A methionine on a helix of cellular retinoic acid-binding protein 1 from Clupeocephala forms a hub of the site considered here, with hydrophobic side chains of the binder gathered around it. The binder is an 85-residue minibinder with three helices, a long loop and a terminal strand that pairs with strands of the target. All structures are computed, and every effect on binding is a judgement drawn from a structure prediction model's assessment of the interface, not from measurement.

Target sequence: MVEQFVGNWTLVSSDNFDDYMKTIGVNFATRQMGNMVKPNLVFSMGDDGFISMKSESTFKTTEIKFKLTEEFEETTADGRNTKTVVTFENGKLVQHQKWDGKETTIEREIQDGKLTAVRL

Starting binder sequence: QEEGLSREELERALREAFRRYLESEDEEERRRLWRRVLRLFRRLGYGREDLEFIEAYIAYVATGSPFKYFDELGEQTVVLRPSNQ

A model of the two together, with the target as the first chain:
């Protein structure tokens, strides 16, 4: 089941990407450049139970490694240091982050051969 | 020469130069295109901080992880396809 995520994934779309950037005041030229980049997300699994999730783009490469259900310290692409747990629930890969009294959840699933990530 | 271009013309030129940059596999051409991208970007009144924002946000988009302006974001959905399709 979790093996469904293993492989190389290329960005197709991001809902509200442009609208979000407009809302926080990002200029049109910067939004144009951002909209044109197609980053990759690379999932791999080791024989030791570690899962690697790597983001690759023209600008930046990031990577996290984890075991399901085991908390780890994550430095996010935007520079937060979080306590993070990833679980596999109901066909979804669920990533929960906590930092500075805040928390968020990212749910990933495979739909029609595509990887969908929803940040709550 | 880009002197005298309207803001809209500069924006179109920037988009085209960046598209060519992303598509090019020739390192010398990529360097020339990147310099052109930076020049047009500066003519529109923008700088390094705006580029740093793009870099961080693109990493956010690829992973689906919250961006440092998290409190200002609503729910977001990202869709990816297998790379060789």
């Amino acid at each position: 089941m979790v093996e469904q995520f293993v492989g190389n994934w290329t960005l197709v779309s991001s809902d509200n990407f442009d609208d979000y950037m407009k809302t926080i005041g990002v200029n049109f030229a910067t939004r144009q450049m951002g909209n044109m980049v197609k980053p990759n997300l690379v999932f791999s699994m080791g024989d030791d139970g570690f899962i690697s999730m790597k983001s690759e783009s023209t600008f930046k490469t990031t990577e996290i490694k984890f075991k399901l259900t085991e908390e780890f310290e994550e430095t996010t692409a935007d520079g937060r240091n979080t306590k993070t747990v990833v679980t596999f629930e109901n066909g979804k890969l669920v990533q929960h982050q906590k930092w500075d009294g805040k928390e968020t959840t990212i749910e990933r699933e495979i739909q029609d051969g595509k990887l969908t990530a929803v940040r709550l | 020469q880009e002197e005298g271009l309207s803001r809209e013309e500069l924006e179109r030129a920037l988009r085209e130069a960046f598209r060519r940059y992303l598509e090019s596999e020739d390192e010398e051409e990529r360097r020339r295109l990147w310099r052109r991208v930076l020049r047009l970007f500066r003519r529109l009144g923008y700088g390094r901080e705006d580029l740093e924002f793009i870099e961080a946000y693109i990493a956010y988009v690829a992973t689906g992880s919250p961006f440092k302006y998290f409190d200002e974001l609503g729910e977001q959905t990202v869709v990816l396809r297998p790379s060789n399709q």

Each step edits the parent sequence, meaning the best binder design up to that point, and is compared with it.

## Step 1: F18I/T63S

The edits F18I/T63S are predicted to diminish binding and are not kept. In the parent sequence, F18 of helix 1 rests against target M33, M36, V37 and F59, while the backbone of T63 in helix 3 hydrogen bonds to target R108. The variant cannot be placed reliably, so its contacts are unknown. Isoleucine may fill the hydrophobic patch less well than a ring, but the two edits cannot be separated.

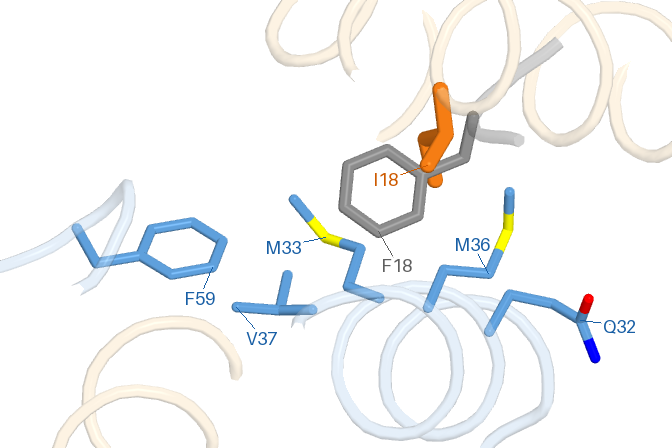
F18I, with the old side chain in gray, the new one in orange, and target M33, M36, V37 and F59 in blue. Here and below, any dashes link polar atoms that lie close in one sampled model; the description keeps to bonds found in a majority of the models.

## Step 2: F67R/L73Y

With F67R/L73Y, predicted binding is essentially unchanged, and the parent sequence stays. In the long loop, F67 only grazes target Y20 and D78, whereas R67 lies against target R80 and W99 and makes a backbone hydrogen bond to target D78. Its charge also approaches target K102 and R119, and repulsion may cancel the gain. Either residue at binder position 73 contacts target Y20.

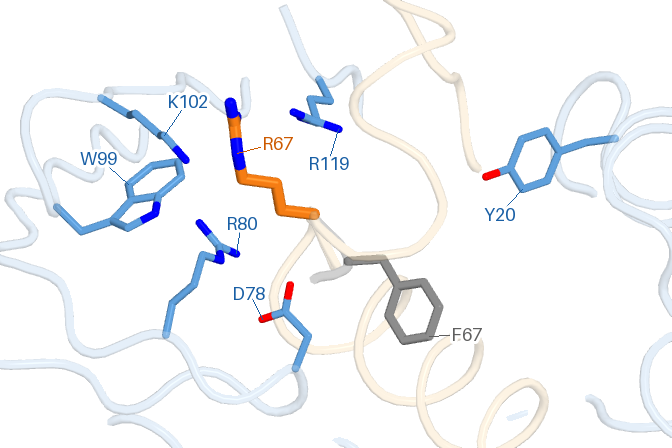
F67R among target Y20, D78, R80, W99, K102 and R119.

## Step 3: Y46F/F53L

Y46F/F53L makes no appreciable difference to predicted binding and is set aside. Binder loop position 46 still meets target N27 and A29 without its hydroxyl. In helix 3, F53 reaches target M21, I24 and V26, while the smaller leucine retains only the last, so this pose seems to tolerate less bulk there.

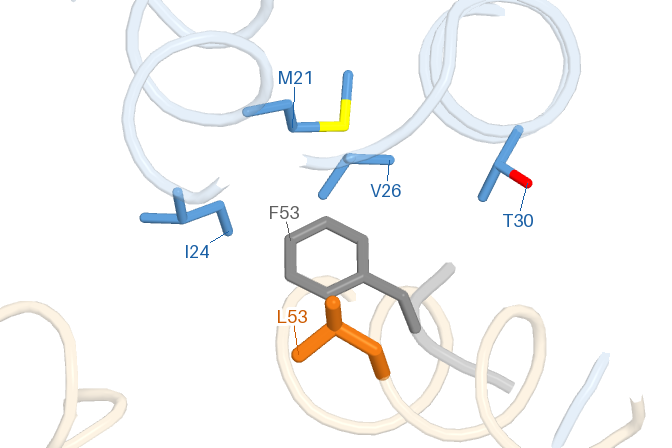
F53L beside target M21, I24, V26 and T30.

## Step 4: Y21Q/I54Y

Predicted binding holds steady with Y21Q/I54Y, which is not adopted. Glutamine in helix 1 gives up most of the contact between Y21 and target T58. In helix 3, I54 touches target T30, M33 and F59; tyrosine keeps the latter two and exchanges T30 for target G34 and V37. The surface apparently has room for a ring, although opposing effects of the edits could be hidden.

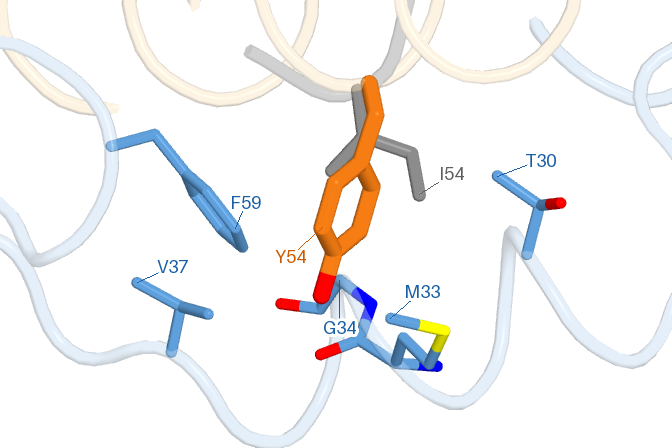
I54Y with target T30, M33, G34, V37 and F59.

## Step 5: W34V/G74D

W34V/G74D is expected to diminish binding, so the parent sequence stands. W34 of helix 2 originally covers target M33 and F59, and the backbone of loop residue G74 hydrogen bonds to target R119. No dependable arrangement emerges for the variant. Valine may be too short to replace the indole, or aspartate may restrict a backbone that needs the flexibility of glycine.

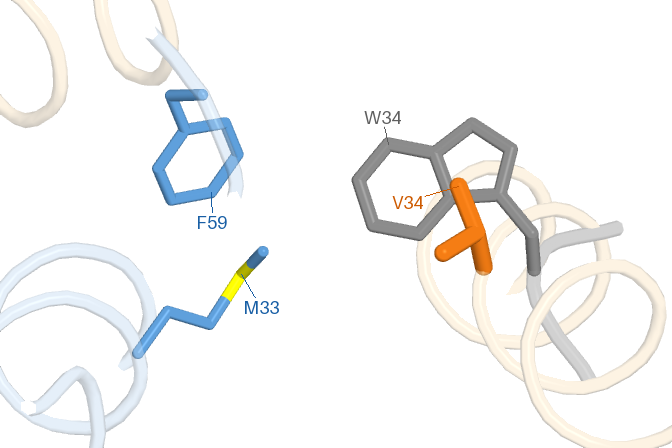
W34V near target M33 and F59, with the variant superimposed on the earlier design's pose.

## Step 6: Y21F/S65R

The pair Y21F/S65R is predicted to boost binding greatly, and the variant becomes the parent sequence. F21 preserves the contact with target T58. In the loop, S65 had hydrogen bonded to target R80 and Q97, whereas R65 lays its long side chain against target T62 and I64.

Nearby binder residues also find new partners: P66 now meets target E74, T76 and T82, Y60 gains target I106 and R119, and D71 switches its salt bridge from target K102 to R80. This suggests that arginine helps reseat the loop, though its effect is not isolated from that of Y21F.

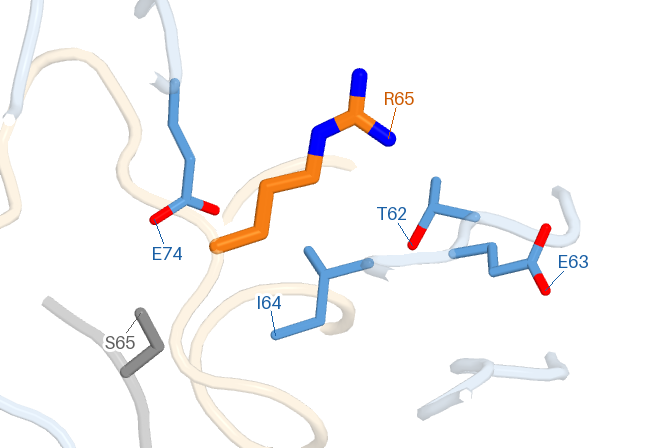
S65R with target T62, E63, I64 and E74, the old binder being superimposed on the new pose.

## Step 7: Y57F/P66A

Introducing Y57F/P66A sharply diminishes predicted binding, and neither edit is retained. Position 57 of helix 3 keeps its contact with target F17. A66, however, leaves the proline's site on target E74, T76 and T82 and only brushes target D78 and R80, while binder Y60 loses target I106. The rigid proline ring may hold the loop in a shape that supports neighbouring contacts, although the missing tyrosine hydroxyl could also matter.

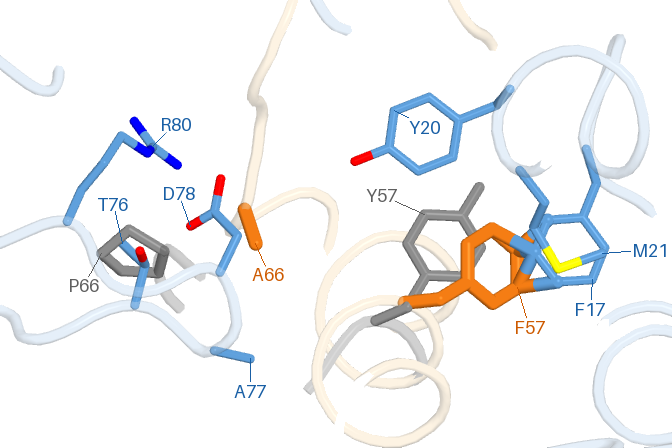
P66A and Y57F with target F17, Y20, M21, T76, D78 and R80.

## Step 8: F41Q/E55R

F41Q/E55R is computed to diminish binding and is discarded. F41 of helix 2 sits on target A29, T30 and M33, but glutamine finds no lasting contact. The charge reversal in helix 3 leaves position 55 against target F59 and K60. Lost hydrophobic packing and a positive charge beside a lysine are both plausible costs.

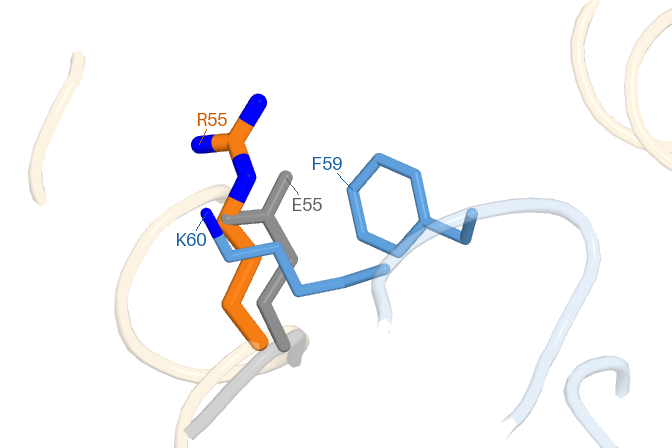
E55R next to target F59 and K60.

## Step 9: V61W/P82H

After V61W/P82H, predicted binding remains about level, and the parent sequence is unchanged. V61 of helix 3 scarcely reaches target L11 and S14, whereas tryptophan engages target S14, N16 and F17. Strand position 82 stays on target W9, but binder S83 loses hydrogen bonds to the backbone of target N8 and W9. Extra packing may therefore be offset at the end of the strand.

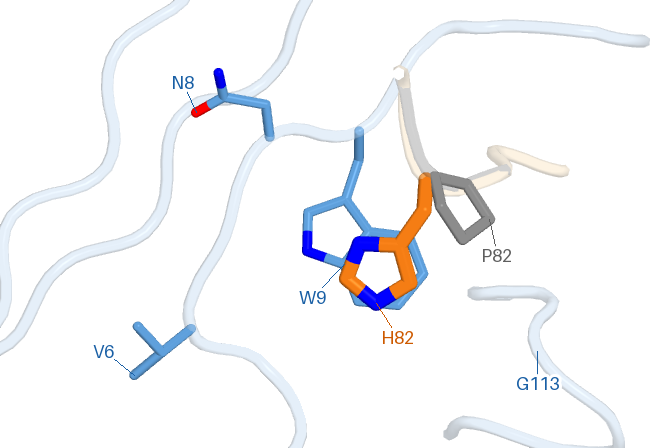
P82H with target V6, N8, W9 and G113.

## Step 10: P66A/D71A

Together, P66A/D71A are predicted to diminish binding severely and are dropped. A66 trades the proline's packing on target E74, T76 and T82 for a backbone hydrogen bond to target R80. Further along the loop, A71 loses the aspartate's salt bridge to that arginine and its contact with target W99. The parallel with step 7 implicates the proline, and the missing charge may add to the cost.

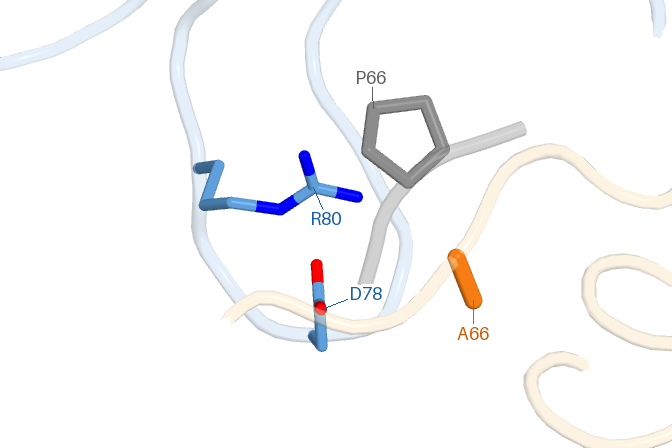
P66A near target D78 and R80, with the old binder superimposed on the new pose.

## Step 11: Y57R/G64L

Y57R/G64L greatly diminishes modelled binding and is not carried forward. R57 retains the tyrosine's contact with target F17 and adds hydrogen bonds to target N35 and the backbone of target G34. In the loop, the backbone hydrogen bond from G64 to target Q97 gives way to leucine packing on target I106, A117, V118 and R119. Meanwhile, binder E11 loses target F28, and binder F41 loses target A29 and T30. Making room for leucine may displace the helices.

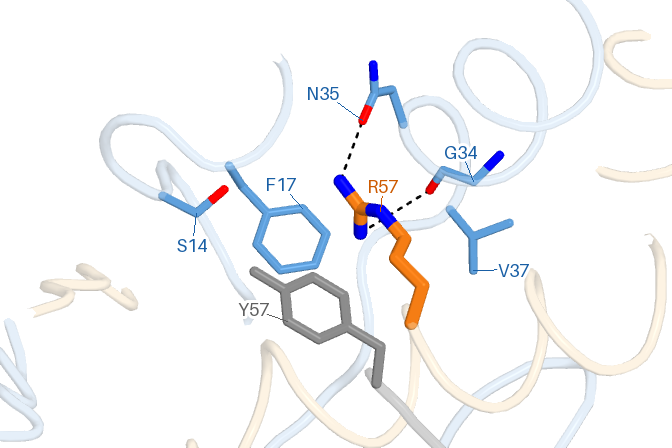
Y57R among target S14, F17, G34, N35 and V37.

## Step 12: Y57R/Q76Y

Y57R/Q76Y is predicted to boost binding, and both edits enter the parent sequence. R57 again contacts target F17 and G34 and hydrogen bonds to target N35. At strand position 76, tyrosine replaces the glutamine's hydrogen bond to target S14 with packing on target F17 and R119, while backbone pairing persists. An aromatic ring suits both a phenylalanine neighbour and the flat face of an arginine. Since Y57R is shared with step 11, the contrast points to a cost from G64L, a benefit from Q76Y, or both.

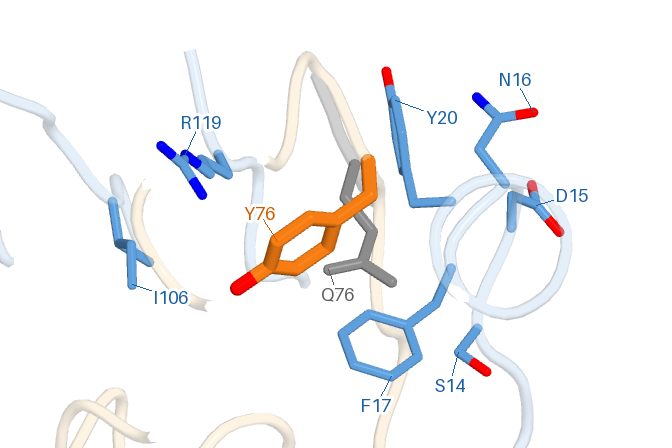
Q76Y with target S14, F17, Y20, I106 and R119.

## Step 13: R30Q/L80F

Predicted binding is diminished by R30Q/L80F, leaving the parent sequence in place. Position 30 of helix 2 has no persistent target contact in either form. On the strand, F80 keeps the leucine's contacts with target W9, T10, L11, L41 and L115, including backbone pairing with the last. The contacts do not explain this result.

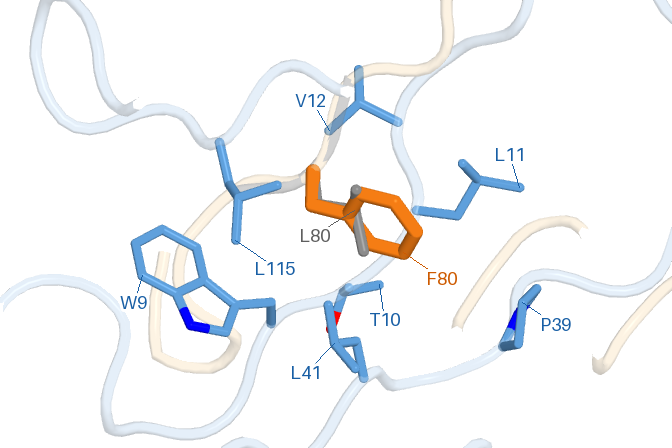
L80F surrounded by target W9, T10, L11, L41 and L115.

## Step 14: D71E/L80F

The combination D71E/L80F is expected to diminish binding strongly and is not kept. F80 again has the same partners as leucine. E71 preserves the interactions with target R80 and W99 and adds a salt bridge to target K102, yet binder R57 loses target G34 and N35. The larger decline than in step 13 suggests that the longer acid disturbs the wider fit, while the shared L80F may carry a cost of its own.

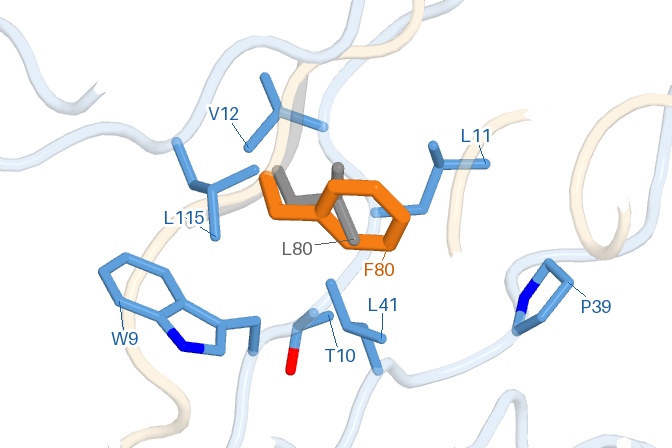
L80F with target W9, L11, V12, P39, L41 and L115.

## Step 15: Y60W/Y76V

Y60W/Y76V diminishes computed binding, so the parent sequence is retained. In helix 3, W60 still touches target F17 and I106, but merely rests against target R119, to which Y60 hydrogen bonds. V76 contacts target N16 and F17 and maintains backbone pairing, but loses side-chain packing on target R119. Both edits alter how this arginine is held, which may account for the decline.

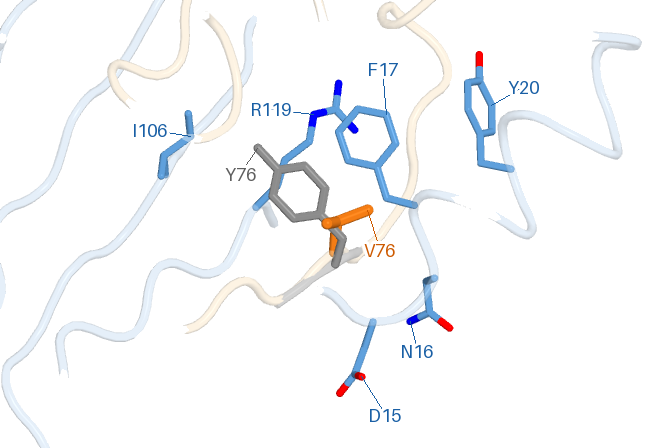
Y76V beside target N16, F17, Y20, I106 and R119.

## Step 16: P66S/V79L

With P66S/V79L, binding is predicted to diminish steeply, and the edits are rejected. S66 forms a backbone hydrogen bond with target A77 in place of the proline's packing on target E74, T76 and T82, and binder Y60 and V61 both lose target F17. L79 preserves strand pairing with target V12 and S13 and adds side-chain contact with the former. Loss of proline is the likelier cause, although it is never tested alone.

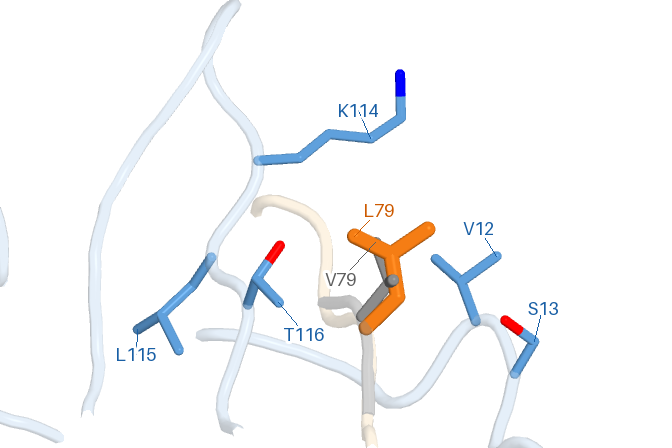
V79L with target V12, S13, K114, L115 and T116.

## The resulting interface

The best design overall is that of step 12. It carries Y21F/Y57R/S65R/Q76Y and is predicted to bind far better than the starting sequence, with a confidently modelled interface.

Final binder sequence: QEEGLSREELERALREAFRRFLESEDEEERRRLWRRVLRLFRRLGYGREDLEFIEARIAYVATGRPFKYFDELGEYTVVLRPSNQ

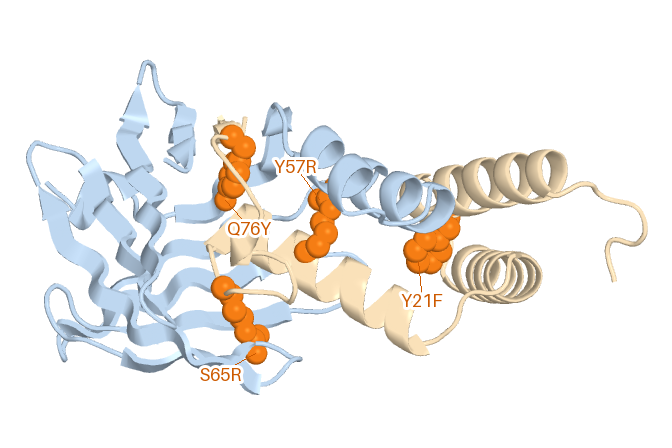
The whole final complex, with the target in pale blue, the binder in pale orange and side chains that differ from the start as orange spheres.

Against this target, the predictions favor hydrophobic cover for target M33, M36, V37 and F59, supplied by binder F18, W34, F41, I54 and I58. Variants that remove the ring at binder position 18, 34 or 41 fare worse, whereas positions 21, 46, 53, 54 and 61 appear more tolerant. Around target F17 and R119, the predictions favor tyrosines at binder positions 60 and 76, accompanied by R57 reaching to target N35. The binder strand contributes backbone pairing, with leucine apparently preferred to phenylalanine at position 80.

The binder's long loop appears the most demanding region, since every large predicted loss includes an edit there. The favored combination is a small G64, a long R65 against target T62 and I64, a rigid P66 on target E74, T76 and T82, and a short acidic D71 paired with target R80. Because the edits come in pairs, these preferences remain inferences, but the predictions argue against adding bulk at 64, replacing the proline at 66, or removing or lengthening the acid at 71, even where new local contacts appear.